User: The target is a Streptomyces toxin-antitoxin system YwqK family antitoxin, possibly just one domain of it.

Target sequence: MTLPRIDIDDPKVDFDDGERLFYQGELFTGEVVEYQGSALVSLETYRDGIVDGPVRQWYEDGTLRAEGTMRAGFPVGESRTHGP

Starting nanobody: QVQLQESGGGSVQPGGSLTLSCAASGYTSGLIAMGWFRQAPGKENEGVAAIRVRTGATTYADSVKGRFTISRDNAKDTVYLRMNSLKPEDTAIYYCASLSPTEDGIFEYDYWGQGTQVTVSS

The two are predicted to dock like this:
Amino acid sequence: MTLPRIDIDDPKVDFDDGERLFYQGELFTGEVVEYQGSALVSLETYRDGIVDGPVRQWYEDGTLRAEGTMRAGFPVGESRTHGP
Amino acid sequence: QVQLQESGGGSVQPGGSLTLSCAASGYTSGLIAMGWFRQAPGKENEGVAAIRVRTGATTYADSVKGRFTISRDNAKDTVYLRMNSLKPEDTAIYYCASLSPTEDGIFEYDYWGQGTQVTVSS
Repeated sequence: MTLPRIDIDDPKVDFDDGERLFYQGELFTGEVVEYQGSALVSLETYRDGIVDGPVRQWYEDGTLRAEGTMRAGFPVGESRTHGP
Repeated sequence: QVQLQESGGGSVQPGGSLTLSCAASGYTSGLIAMGWFRQAPGKENEGVAAIRVRTGATTYADSVKGRFTISRDNAKDTVYLRMNSLKPEDTAIYYCASLSPTEDGIFEYDYWGQGTQVTVSS
């Protein structure tokens, strides 16, 4: 149901020759997040080590900065405006 | 503002190779990917390859898989497109672009270089 979530700074995150993301030696399917201090600032959804699915960024105060959907690493569809 | 400068274009025979470079400068807050796009005469702009700046994960158009390789240096301000086994249909202007959040709250490739011509002549 819920995709696994890992921190981009987790030392078990790795990638082959710059192509795909691995976690603990396996291609990762799930959410990869980034924090600035305690604030969640980025989320990217991966399928088999490639960005595919929802992508979101936030300002440090928690306000949504942008959201969209990626298919095979390229953006698709439209998102809402959340200006500063 | 991000400024992008492409280089490395030129003319080659079919089967030849070229490497394109894209130097980025300026403000890059929120940048999530850099990519290469191309536009041949009379055709729509198409995505060729992209690389995620935080993870290094890459994506390729089906038409170039196995022939083109995108990479980014350790300084993270230059991306490369190594193009091998070039074909006449690869002839196009190649543009570097950066994917960033917009004021409309979406992600777009909204900073683009001036382009570099690649010609594969038979």

Reply: All structures and binding changes discussed here are computed, not measured.

User: Numbering each chain sequentially, what does Arg54→Lys in the nanobody's CDR2 do?

Reply: It is predicted to diminish binding. Lysine keeps the positive charge, but neither version has a reliable pose, so contacts cannot explain the difference. The starting design remains the parent, the best design so far.

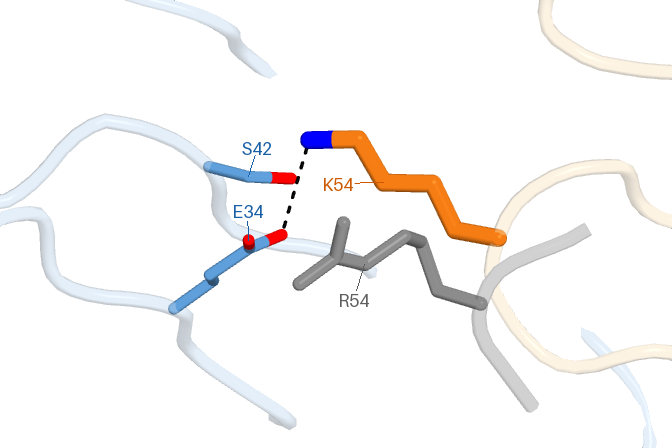
Arg54→Lys with target Glu34 and Ser42, showing the old side chain in gray, the new one in orange and target residues in blue. Dashes in these pictures mark polar contacts in a single prediction; only those that persist from model to model count as bonds in the text.

User: What about Ile32→Phe/Gly56→Leu?

Reply: The calculation disfavors this candidate. It adds hydrophobic bulk to CDR1 and CDR2, but the nanobody still cannot be placed with confidence, leaving the cause unknown.

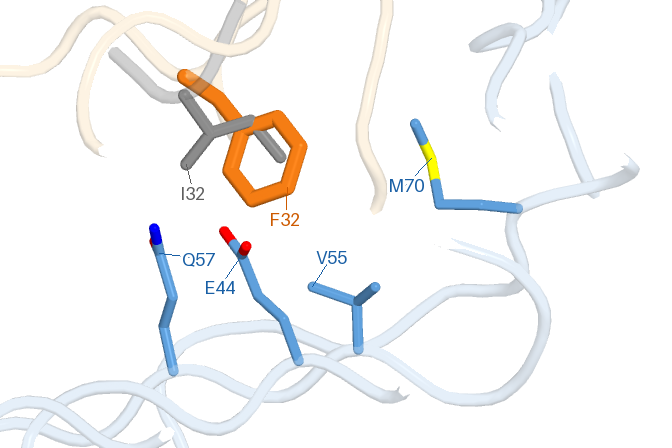
Ile32→Phe with target Glu44, Val55, Gln57 and Met70.

User: And Thr58→Lys/Ile106→Arg?

Reply: This pair is predicted to boost binding, and the candidate becomes the parent. A credible pose emerges, in which Lys58 in CDR2 rests against target Gly18 and their backbones share a hydrogen bond. Arg106 in CDR3 only grazes target Ala66, Glu67 and Glu78. Lys58 has the clearer contacts, but the replacements arrive together, so neither can take the credit.

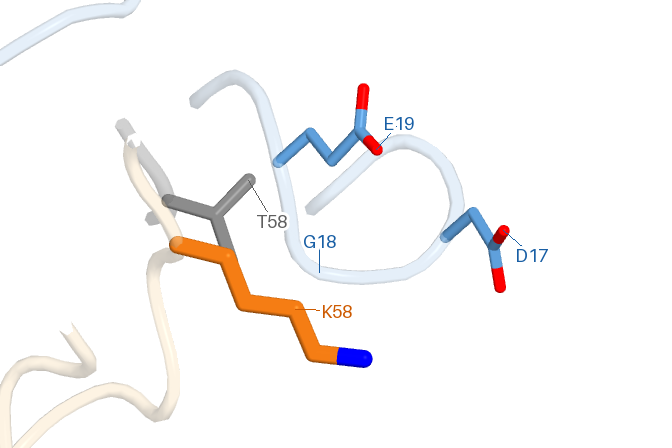
Thr58→Lys with target Asp17, Gly18 and Glu19.

User: How does Ala57→Val/Tyr109→Phe fare?

Reply: It is favored by the calculation, and both replacements carry forward. In CDR2, Ala57 touches only target Phe15, whereas valine also reaches Arg20, Leu21 and Tyr46. In CDR3, Phe109 keeps tyrosine's contact with target Pro75 and adds Phe74. Fuller nonpolar packing at either site could be responsible.

Elsewhere, binder Lys58 gains a salt bridge and a backbone hydrogen bond with target Glu19, and binder Arg54 meets target Ile8. Binder Thr59 and Tyr60 lose touch with target Phe74 and Glu19, respectively.

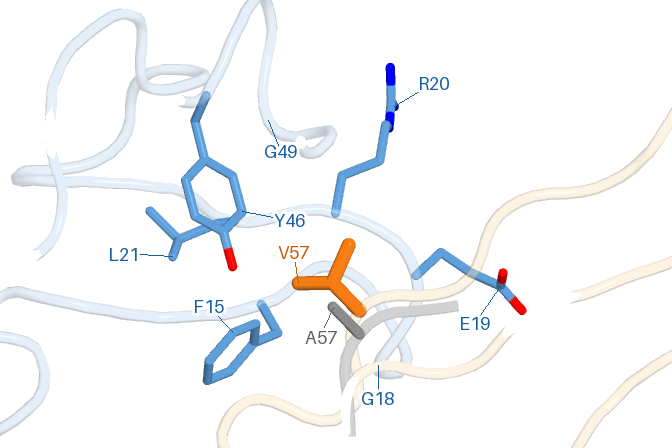
Ala57→Val with target residues including Phe15, Arg20, Leu21 and Tyr46.

User: What happens with Arg52→Ser in CDR2?

Reply: It is predicted to be deleterious. Arginine forms a salt bridge with target Glu44, lies against Val51 and hydrogen-bonds to the Gly73 backbone. Serine merely brushes target Glu44 and Tyr46, probably because it is too short to span the gap. Binder Arg54 also loses contacts with target Ile8, Asp9 and Glu34.

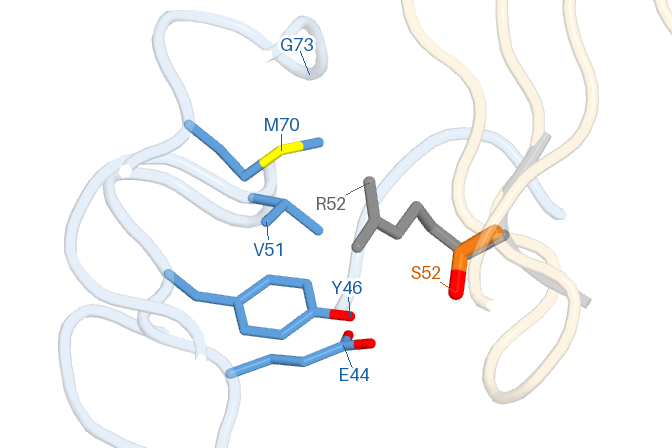
Arg52→Ser with target Glu44, Tyr46, Val51, Met70 and Gly73.

User: And Pro101→Gly in CDR3?

Reply: The calculation strongly disfavors it. Proline sits against target Arg65, while the glycine candidate has no dependable pose. Trading a rigid ring for the most flexible residue may both remove that packing and loosen the loop.

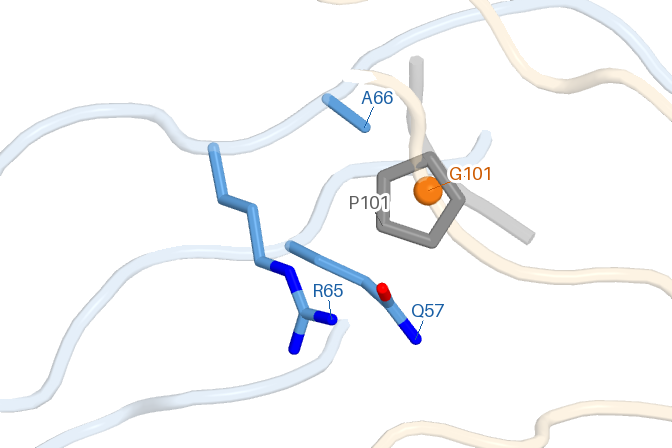
Pro101→Gly with target Gln57, Arg65 and Ala66.

User: What does Val57→Glu/Phe107→Leu do?

Reply: It is predicted to diminish binding greatly. Glu57 gains a hydrogen bond to target Tyr46 but gives up valine's contacts with Arg20 and Leu21, and neighboring binder Lys58 loses its hold on target Glu19. In CDR3, Leu107 gains a backbone hydrogen bond with target Glu67 but loses Arg56, Gln57 and Met70. A carboxylate may be poorly suited to the largely hydrophobic patch that valine covers, though both replacements could contribute.

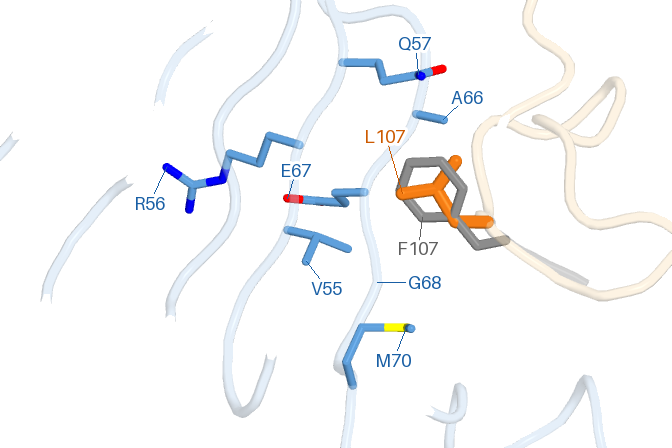
Phe107→Leu with target residues including Val55, Arg56, Gln57, Glu67 and Met70.

User: How about Phe107→Met?

Reply: This replacement is predicted to be deleterious. Methionine retains the ring's contacts with target Val55, Arg56, Gln57, Ala66 and Glu67, but misses Met70. Binder Gly30, Leu99 and Phe109 also lose contacts, so the flexible chain may seat the nanobody less well on these target strands.

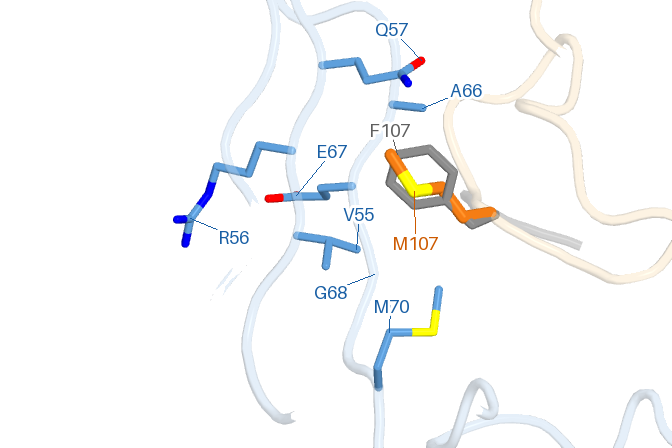
Phe107→Met with target residues including Val55, Gln57, Ala66 and Met70.

User: And Phe109→Pro?

Reply: Predicted binding diminishes sharply. Phenylalanine lies against target Phe74 and Pro75, whereas the proline candidate cannot be reliably positioned. Losing the aromatic surface, constraining the CDR3 backbone, or both could account for this.

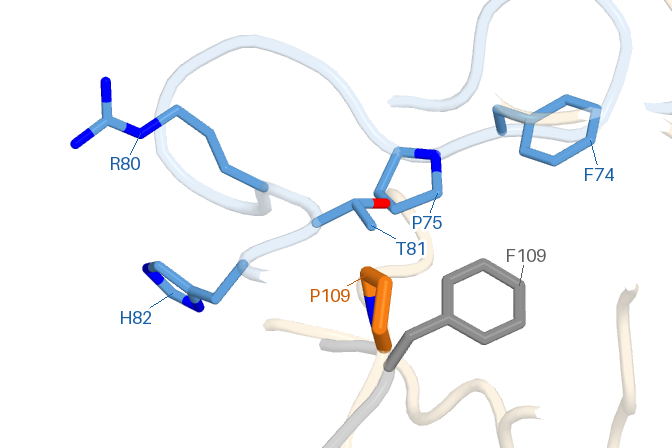
Phe109→Pro laid onto the parent's pose, with target Phe74, Pro75, Arg80, Thr81 and His82.

User: What does Phe107→Leu do by itself?

Reply: It is disfavored by the calculation. Leucine keeps target Val55, Ala66 and Glu67 but again loses Arg56, Gln57 and Met70. The setback is smaller than with Val57→Glu included, suggesting that the glutamate carries its own cost in that pair.

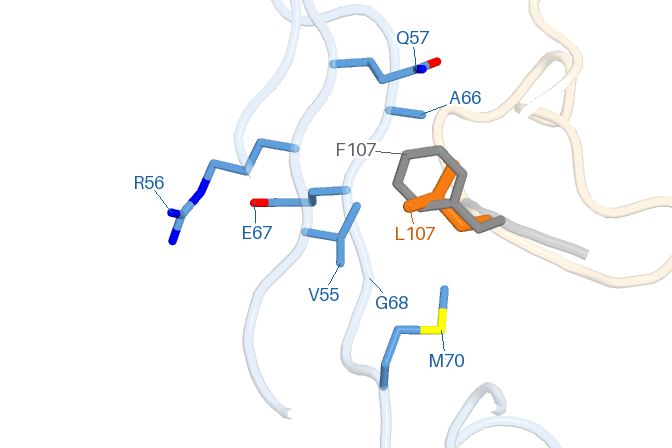
Phe107→Leu with target residues including Val55, Ala66, Glu67 and Met70.

User: How does Gly30→Glu/Gly105→Ala fare?

Reply: The pair is predicted to be highly deleterious. In the parent, the backbone of Gly30 in CDR1 hydrogen-bonds to target Gln57, and Gly105 in CDR3 pairs with the backbone of target Glu67. The candidate has no trustworthy pose. Glycine permits close approaches and unusual backbone angles, which either site might need, but the two effects cannot be separated.

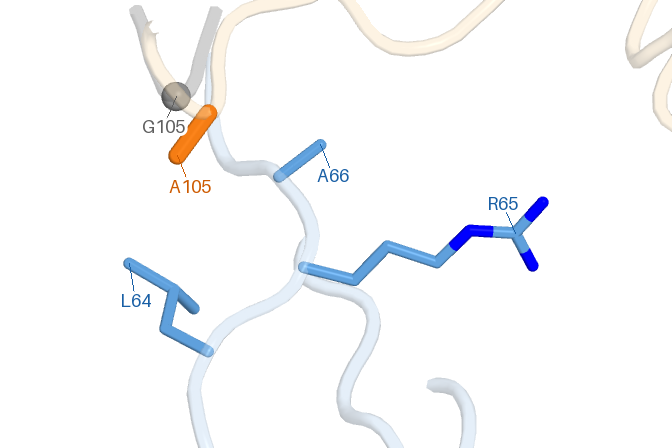
Gly105→Ala with target Leu64, Arg65 and Ala66.

User: What about Gly30→Phe?

Reply: It is predicted to diminish binding. The ring leans on target Arg65, but glycine's hydrogen bond to target Gln57 disappears, as do the bonds from binder Ser29 to Arg65. The added packing apparently does not repay the lost polar contacts.

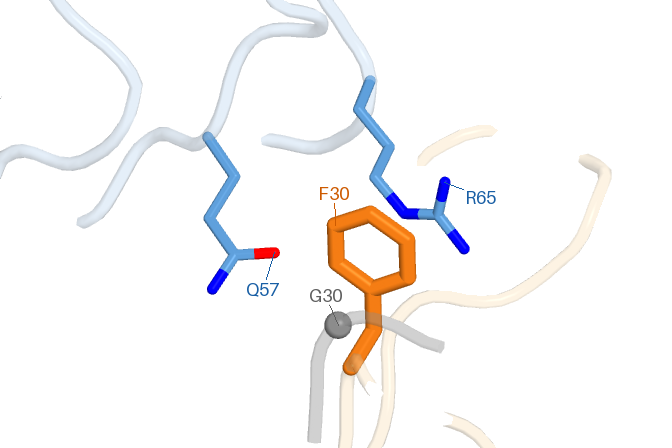
Gly30→Phe with target Gln57 and Arg65.

User: And Ser29→Thr, next door in CDR1?

Reply: That is predicted to be neutral, so the parent keeps serine. Threonine also carries a hydroxyl and preserves the backbone and side-chain hydrogen bonds to target Arg65. A new backbone bond between binder Val57 and target Gly18 brings no evident advantage.

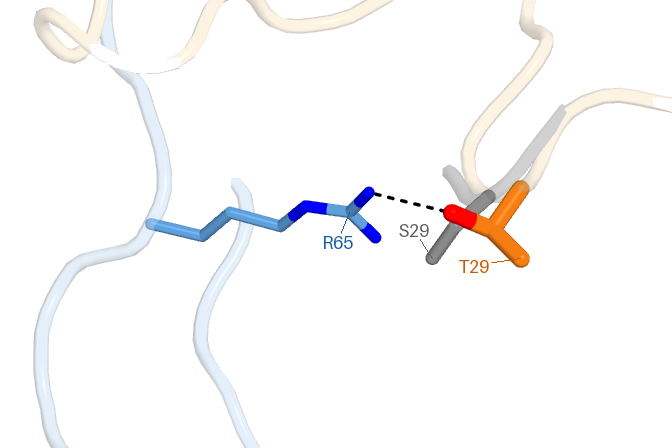
Ser29→Thr with target Arg65.

User: What happens with Arg52→Tyr?

Reply: It is predicted to be beneficial, and this candidate becomes the parent. Tyrosine gives up the salt bridge to target Glu44 but keeps the Val51 contact and the hydrogen bond to the Gly73 backbone, while adding packing against Gly73. Binder Thr59 regains target Phe74, although binder Arg54 loses its salt bridge to target Asp9 and its packing against Glu34. Taken with the serine result, this suggests that reach, packing and a hydrogen-bond donor matter more here than charge.

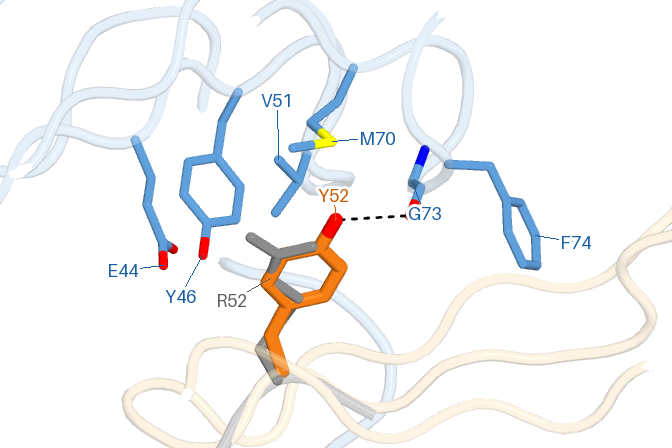
Arg52→Tyr with target residues including Glu44, Val51, Gly73 and Phe74.

User: How about Phe107→Ile?

Reply: The calculation favors it, and it carries forward. Isoleucine lets go of target Arg56 and Gln57 but holds Val55, Ala66, Glu67 and Met70, and adds a backbone hydrogen bond with Glu67. Binder Ile32 and Pro101 now touch target Gln57, and framework Phe37 reaches target Thr81.

Unlike leucine and methionine, isoleucine preserves the contact with target Met70. Its beta-branched shape also suits an extended backbone, which may help it pair with the target strand. Shape therefore seems more important than size.

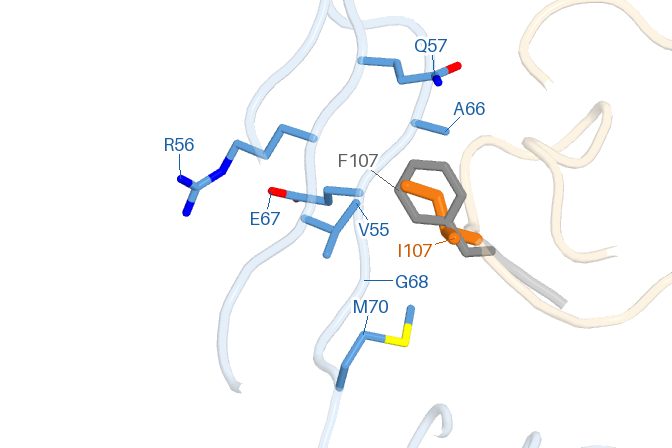
Phe107→Ile with target residues including Val55, Ala66, Glu67 and Met70.

User: And Val53→Ile in CDR2?

Reply: It is predicted to be neutral, and valine stays. Neither side chain makes a lasting contact with the target, which may explain the indifference. Binder Phe109 loses contact with target Thr81 at no apparent cost.

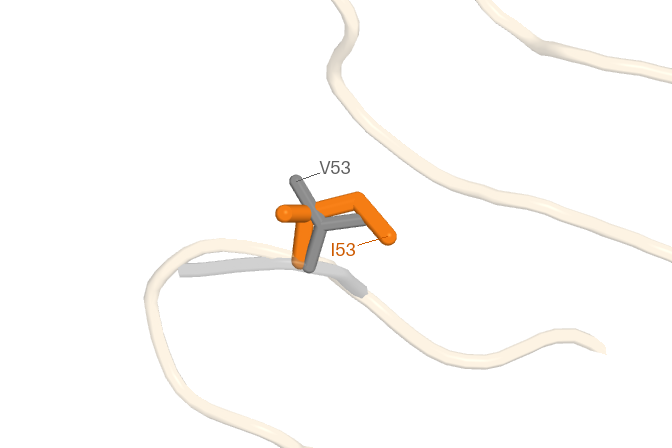
Val53→Ile, with no target residue near enough to be drawn.

User: Which design comes out best overall?

Reply: The one carrying Arg52→Tyr/Ala57→Val/Thr58→Lys/Ile106→Arg/Phe107→Ile/Tyr109→Phe. The calculation strongly favors it over the start, though confidence in its predicted interface is only moderate.

Final nanobody: QVQLQESGGGSVQPGGSLTLSCAASGYTSGLIAMGWFRQAPGKENEGVAAIYVRTGVKTYADSVKGRFTISRDNAKDTVYLRMNSLKPEDTAIYYCASLSPTEDGRIEFDYWGQGTQVTVSS

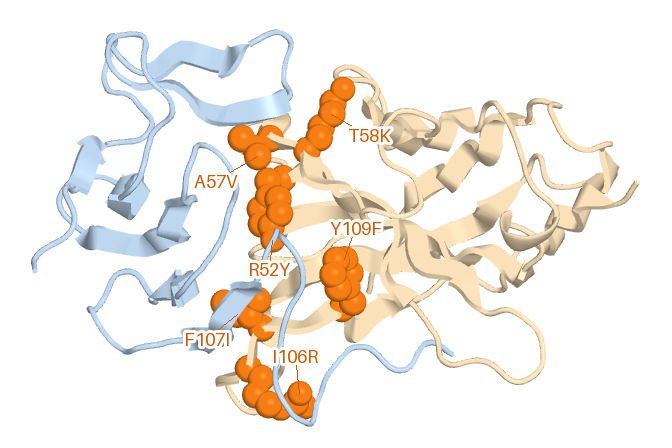
The whole final complex, with the target pale blue, the nanobody pale orange and side chains that differ from the start as orange spheres.

User: What does this target want from a binder?

Reply: In CDR2, the predictions favor a large hydrogen-bond donor at 52, with tyrosine the best of those tried, reaching target Val51 and Gly73. They also favor designs with nonpolar Val57 against target Arg20, Leu21 and Tyr46, and Lys58 paired with target Glu19, though neither replacement is tested alone.

In CDR3, they favor beta-branched Ile107 on target Val55, Ala66, Glu67 and Met70, rigid Pro101 against target Gln57 and Arg65, and an aromatic ring at 109 beside target Pro75. In CDR1, serine or threonine at 29 supplies hydrogen bonds to target Arg65, with glycine preferred at 30. Framework Phe37, Tyr95 and Trp112 add modelled packing near the target's C-terminal end, but their importance is untested.

The predictions argue against serine at binder position 52, glutamate at 57, leucine or methionine at 107 and bulk at 30. They weigh heavily against glycine at 101, proline at 109 and the combination Gly30→Glu/Gly105→Ala.